A largely helical surface that mixes acidic side chains with greasy ones poses a double problem: a binder has to cover the hydrocarbon without leaving nearby charges stranded. Here that surface belonged to a Sphingobium protein of the LprI lysozyme inhibitor family, and the binder was a nanobody. All structures and binding effects were computed, not measured, and may be mistaken.

Target sequence: MISLLLLSEVVRYAPPPCHEKGQAGEERCAAAELAKAEKRLSVAWSKAVQTLRDPARRNTTKAFGQTPINLLTTEQKSWRAWRDAHCDVMAYSMQGTSGEALVRYDCKTGMTLDRVRILEGVGAS

Starting nanobody: QVQLQESGGGLVQPGGSLRLSCAASGSDFSRKPFGWYRQPPGKQREWVATILIFGHTLYADSVKGRFAISRDNAKNTVYLQMNDLKPEDTAVYYCNAKKYNYESWGQGTQVTVSS

Predicted structure:
């Protein structure tokens, strides 16, 4: 039993072997994994915002003229710009090869899953 | 922090095979790409192979078809299977994990291909 399979029903997509052939097929598989991570990010974002709007937990003190939601929004925007730029740098090391796009997608997926964990920590018990 | 420890190096005849292991400790093994690099005597370190988070593998042209990188998430271990070894494969082999602008390297394991 592999550790990723501790065991859950989601294990079928951790990650299935890419059955599509050729460079375009492998890139579609990698793009699909990024899309799944982006969906998790969107859910985590909505929950984080909802947490900051909860009156029982709401921090009404402005910091530097900003609300907590405004600060998190700025952070999210900066994080996304950083992710995209950093993954371009990582993919550059493989420029001119079939690996360039795959490195870029893989990098973005990993960084996006990390950001999901950070956002899930907003207001965490 | 990931801590990496290579093993499996040694002396082997041309045409032979050897399997390197890289044991990783620390967090997030399954969420990291891993790579193998090598430093031949008197030369700069060079990239050999990479295994990505979702399993794609990439190889330097000089080892393509002879080397295979793999990972075992249950054992937090990365492998490099080296077949049809040649004298030019003689080097210290290093395991590497890279995340953000942060790198972890093992201490290396010597592979010597000699008759």
């Amino acid at each position: 039993m592999i550790s990723l399979l501790l065991l859950s029903e989601v294990v079928r997509y951790a990650p299935p072997p890419c059955h599509e052939k050729g460079q375009a097929g492998e890139e579609r598989c990698a793009a699909a994994e990024l899309a799944k991570a982006e969906k998790r990010l969107s859910v985590a974002w909505s929950k984080a915002v909802q947490t900051l709007r909860d009156p029982a937990r709401r921090n009404t003190t402005k910091a530097f003229g900003q609300t907590p939601i405004n600060l998190l929004t700025t952070e999210q925007k900066s994080w996304r710009a950083w992710r995209d730029a950093h993954c371009d740098v990582m993919a550059y090391s493989m420029q001119g090869t079939s690996g360039e796009a795959l490195v870029r997608y893989d990098c973005k997926t990993g960084m996006t899953l990390d950001r999901v964990r950070i956002l899930e920590g907003v207001g965490a018990s | 922090q990931v801590q990496l420890q290579e093993s499996g190096g040694g002396l082997v005849q041309p045409g032979g095979s050897l399997r390197l292991s890289c044991a990783a400790s620390g967090s997030d093994f399954s969420r990291k790409p891993f790579g193998w690099y090598r430093q031949p005597p008197g030369k700069q370190r060079e990239w050999v192979a990479t295994i990505l988070i979702f399993g794609h593998t990439l190889y330097a042209d000089s080892v393509k078809g002879r080397f295979a990188i793999s990972r075992d998430n249950a054992k937090n271990t990365v492998y490099l299977q080296m077949n049809d070894l040649k004298p030019e494969d003689t080097a210290v082999y290093y395991c590497n994990a890279k995340k953000y602008n942060y790198e972890s390297w093992g201490q290396g394991t010597q592979v010597t291909v000699s008759s």

Residues are numbered sequentially along each chain, not by an antibody scheme. Every swap was made in the binder, on the running best, which was initially the starting nanobody.

After glutamine went in place of Asp28 and methionine in place of Tyr100, the binder was predicted to bind more loosely, and no reliable pose emerged. Asp28 had made no steady contact, but Tyr100, in CDR3, had rested on the target's Met111 and hydrogen-bonded to its Asp114. Methionine cannot donate that bond, which may have mattered.

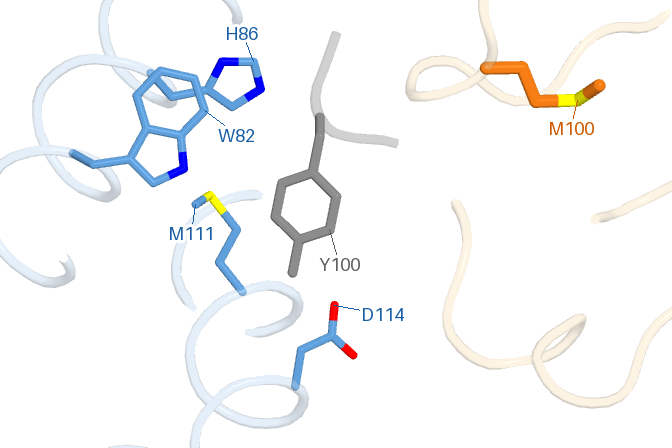
Methionine in place of Tyr100, overlaid on the earlier pose near the target's Met111 and Asp114, with the old side chain gray, the new orange and the target blue. In every panel, a dashed line is a polar contact in that particular model; the discussion ignores those that don't recur across predictions.

The design with asparagine in place of Leu52 and tyrosine in place of Ile53 was a far weaker predicted hit, with no dependable pose. Both original CDR2 residues had lain against the target's Asp106, and Leu52 also against its Leu102. A polar amide beside a bulky ring plausibly spoiled that fit.

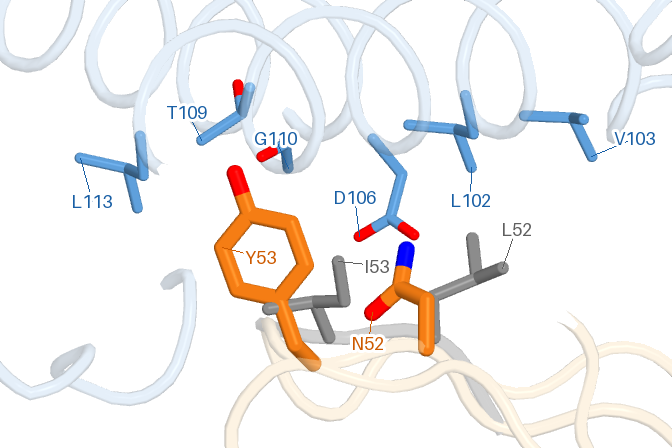
Asparagine at 52 and tyrosine at 53, overlaid on the earlier pose near the target's Leu102 and Asp106.

With lysine in place of Arg31 and phenylalanine in place of His56, modelled binding was stronger, and this design became the running best. The pose shifted. Lys31, in CDR1, kept the salt bridge to the target's Asp114 while leaving its Leu113 and the like-charged Arg117. Phe56 added the target's Ala30 to histidine's contacts with Glu26 and Leu102. Either less repulsion or better nonpolar packing could have helped.

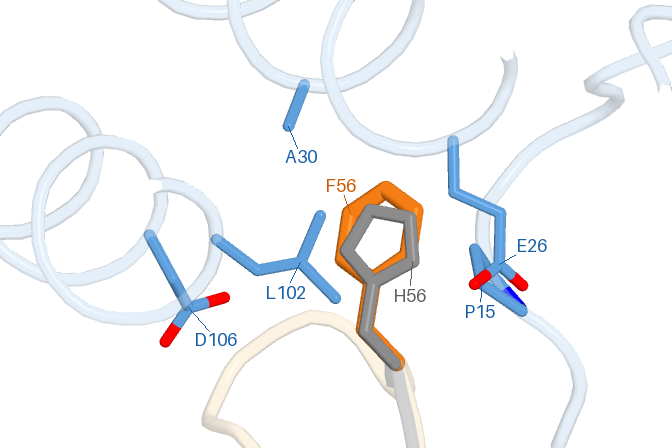
Phenylalanine in place of His56 near the target's Glu26, Ala30 and Leu102, with the old binder overlaid on the new pose.

After leucine went in place of Ile51 and valine in place of Leu52, the binder was expected to bind far more loosely, and its placement was uncertain. Ile51 had no steady contact, whereas Leu52 had reached the target's Leu102, Val103 and Asp106. Valine is nonpolar too, but perhaps too short.

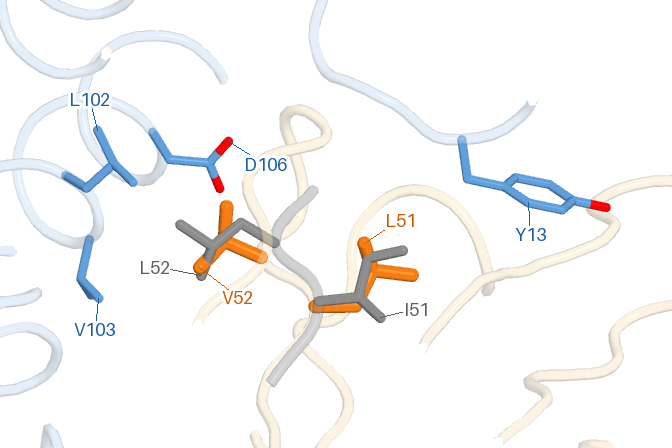
Leucine at 51 and valine at 52, overlaid on the earlier pose near the target's Leu102, Val103 and Asp106.

The design with arginine in place of Lys31, serine in place of Phe54 and phenylalanine in place of Tyr102 was a weaker predicted hit. In a shifted pose, Arg31 lay against the target's Arg117 with no salt bridge. Ser54 gained a hydrogen bond to the target's Asp106 but gave up the ring's packing on Thr109, Gly110 and Leu113, probably a poor trade. Position 102 made no steady contact either way.

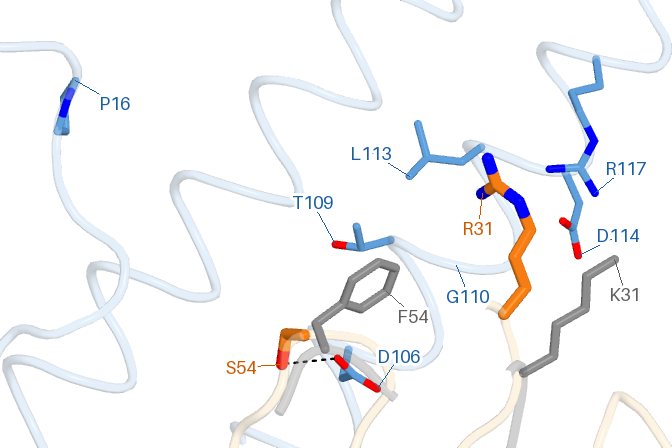
Serine at 54 and arginine at 31, with the target's Asp106, Leu113 and Arg117.

With methionine in place of Lys31 and serine in place of Thr50, modelled binding was about the same, so neither swap was kept. The pose moved, and Met31 exchanged the salt bridge for packing on the target's Gly110 and Leu113, which may have compensated. Ser50 lost only a faint contact with the target's Met94.

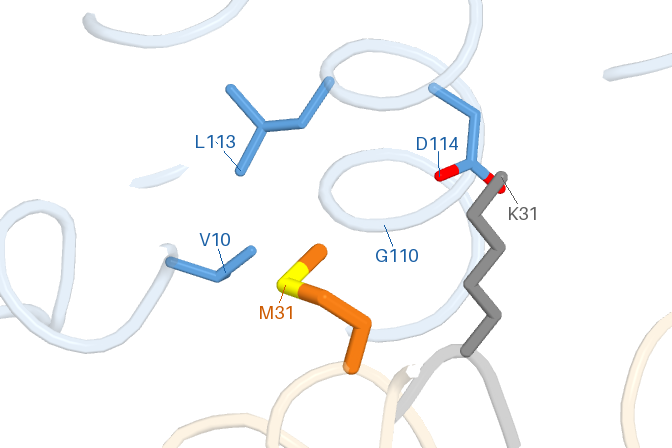
Methionine in place of Lys31, with the target's Gly110, Leu113 and Asp114.

After arginine went in place of Ile53 and asparagine in place of Phe54, the binder was predicted to bind far more loosely and could not be placed with confidence. Both positions had hydrogen-bonded through the backbone to the target's Asp106. Losing two hydrophobic side chains may have unseated that stretch of loop.

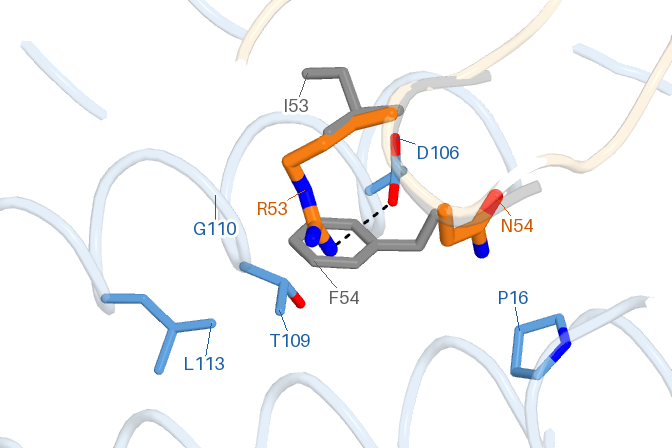
Arginine at 53 and asparagine at 54, with the target's Asp106, Thr109 and Leu113.

The design with valine in place of Ile53 and aspartate in place of Asn101 was a comparable predicted hit and was not adopted. Val53 stopped packing on the target's Asp106 but kept the backbone bond, suggesting that the bond mattered more. Asn101 had only grazed the target's His86, and aspartate made no steady contact.

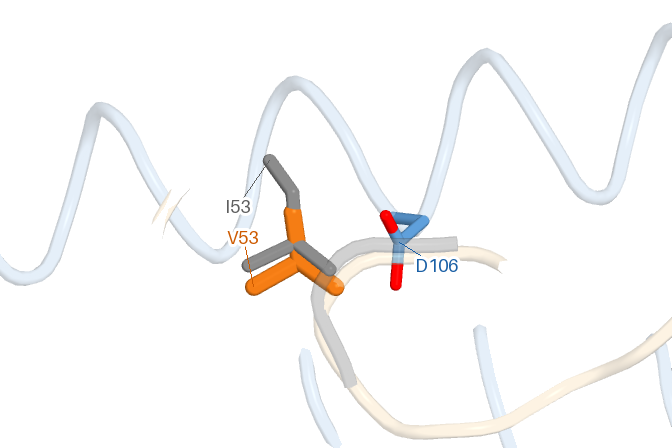
Valine in place of Ile53, with the target's Asp106.

With serine in place of Ile51 and alanine in place of Gly55, modelled binding was weaker. The pose shifted and Gly55's light touch on the target's Pro15 disappeared, but the contacts explained little. Both swaps could have altered the shape of CDR2.

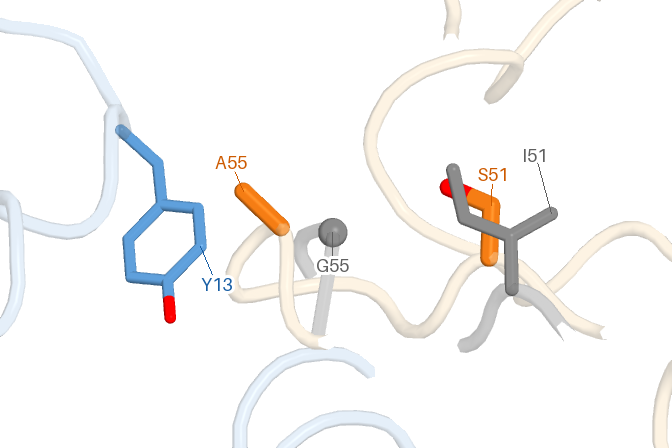
Serine at 51 and alanine at 55, with the target's Tyr13.

After valine went in place of Pro33 and arginine in place of Lys99, the binder was predicted to bind tighter, and this became the running best. Lys99 had no steady contact by this stage, whereas Arg99 formed a salt bridge with the target's Asp114. Its long reach and broad guanidinium group offered a plausible explanation, though Val33, without steady contact itself, might have helped indirectly.

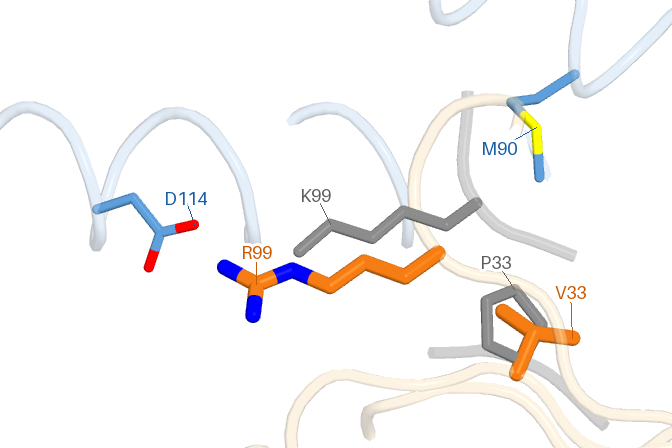
Arginine at 99 and valine at 33, with the target's Met90 and Asp114.

The design with alanine in place of Phe54 and lysine in place of Arg99 was a weaker predicted hit. Ala54 kept the backbone bond but lost all packing on the target's Tyr13, Pro15, Thr109, Gly110 and Leu113. In the shifted pose, Lys99 only brushed the target's Asp114. Either loss could have been responsible.

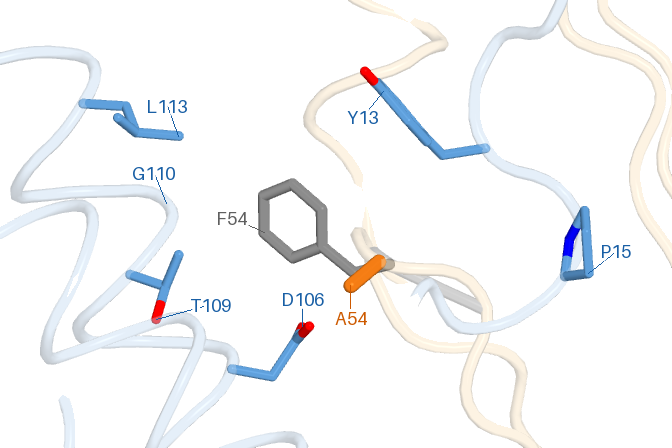
Alanine in place of Phe54, with the target's Tyr13, Pro15, Asp106 and Leu113.

With isoleucine in place of both Ser30 and Thr50, and asparagine in place of Leu58, modelled binding was far weaker. The isoleucines firmed up light contacts with the target's Tyr13 and Met94, while Asn58 traded packing on its Gly99 for a hydrogen bond to Ser98. These contacts did not account for so large a drop, although burying a polar amide can be costly.

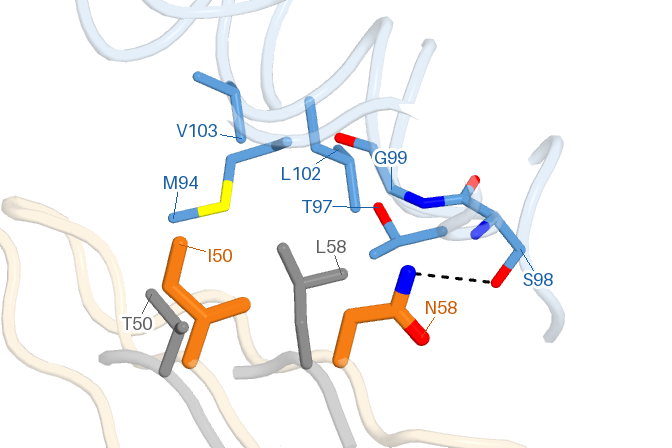
Isoleucine at 50 and asparagine at 58, with the target's Met94, Ser98 and Gly99.

After glycine went in place of Ile53 and tryptophan in place of Phe54, the binder was expected to bind far more loosely, with no trustworthy pose. Glycine may have slackened the backbone that gripped the target's Asp106, or tryptophan may have overfilled the space phenylalanine had occupied.

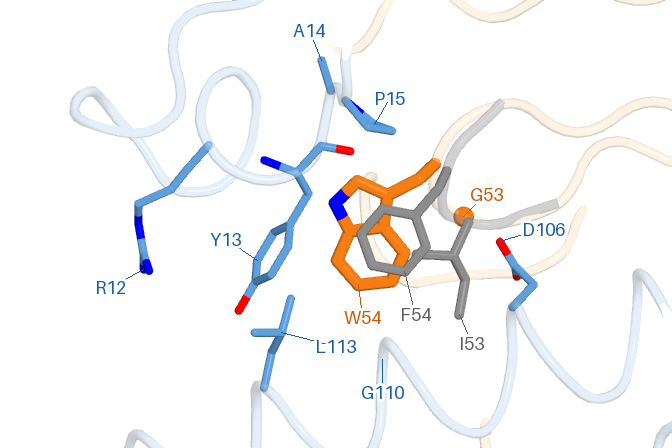
Glycine at 53 and tryptophan at 54, overlaid on the earlier pose near the target's Tyr13, Pro15 and Asp106.

The design with alanine in place of Ser30 and tyrosine in place of Lys31 was a weaker predicted hit. Ala30 met the target's Val11 instead of Tyr13, and Tyr31 left its Asp114 for Val10 and Val11. Unlike methionine earlier, tyrosine gave up the salt bridge without gaining the nearby helix, which perhaps explained the difference.

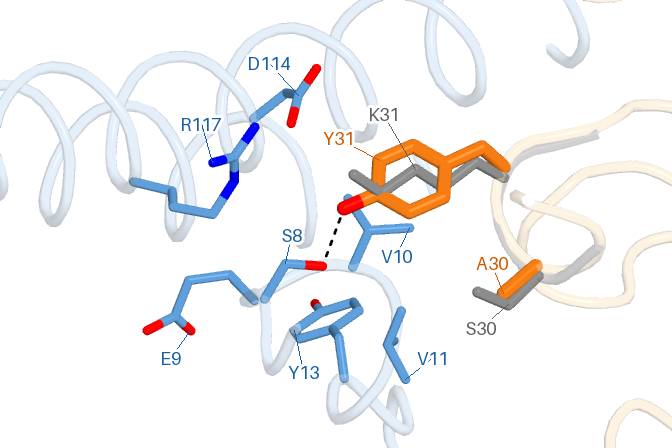
Alanine at 30 and tyrosine at 31, with the target's Val10, Val11 and Asp114.

With arginine in place of Leu52 and valine in place of Phe56, modelled binding was far weaker and the pose unresolved. Both original residues had covered the target's Leu102, and Phe56 also its Glu26, Cys29 and Ala30. A charge and a smaller side chain probably suited this greasy patch poorly, despite the acids around it.

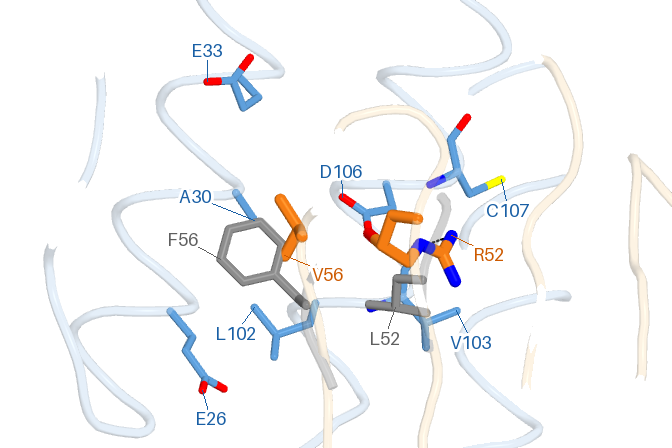
Arginine at 52 and valine at 56, with the target's Ala30, Leu102 and Asp106.

After arginine went in place of both Lys31 and Lys98, and leucine in place of Phe54, the binder was predicted to bind tighter, and all three swaps were kept. Leu54 retained the target's Tyr13, Pro15 and Asp106 but packed on Ala30 and Glu33 instead of Thr109, Gly110 and Leu113. Arg31 covered the target's Leu113 and bridged to Asp114. It again neared the target's Arg117, but the binder's Asp28 now paired with that charge, possibly easing the repulsion. Arg98 only skimmed the target's Met90. No single swap could be credited.

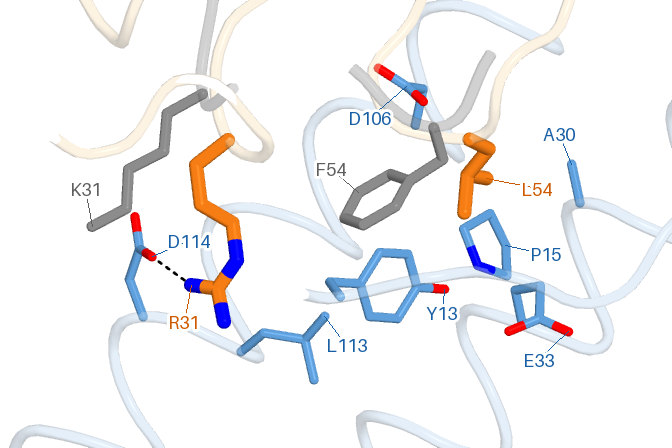
Leucine at 54 and arginine at 31, with the target's Pro15, Ala30, Leu113 and Asp114.

That design was the best overall, predicted to bind far better than the start, with moderate confidence in its interface. It differed from the start at Val33, Leu54, Phe56, Arg98 and Arg99.

Final nanobody: QVQLQESGGGLVQPGGSLRLSCAASGSDFSRKVFGWYRQPPGKQREWVATILILGFTLYADSVKGRFAISRDNAKNTVYLQMNDLKPEDTAVYYCNARRYNYESWGQGTQVTVSS

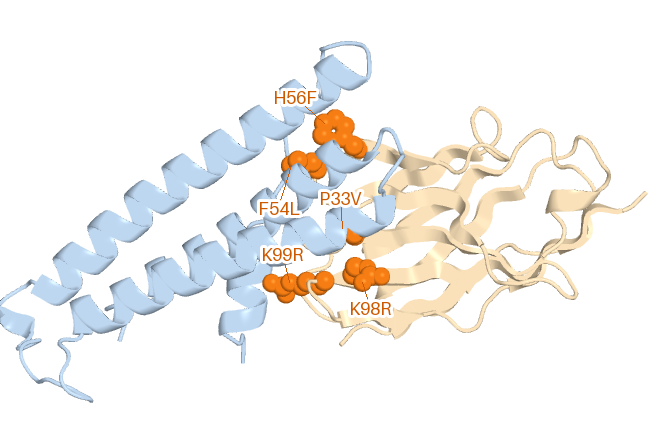
The final complex, target pale blue and binder pale orange, with side chains that differ from the start as orange spheres.

For this target, the predictions favored a hydrophobic CDR2 whose backbone at 53 and 54 hydrogen-bonded to the target's Asp106. That meant leucine at 52, isoleucine or valine at 53, leucine or phenylalanine at 54, phenylalanine at 56 and leucine at 58. Around the target's Asp114, they favored arginine at 99, tyrosine at 100 and arginine or lysine at 31, where methionine was also tolerated. Although the swaps were never tested singly, the predictions argued against polar or charged side chains at the CDR2 packing positions, a shorter residue at 52, a tiny or oversized one at 54, and changes at 51.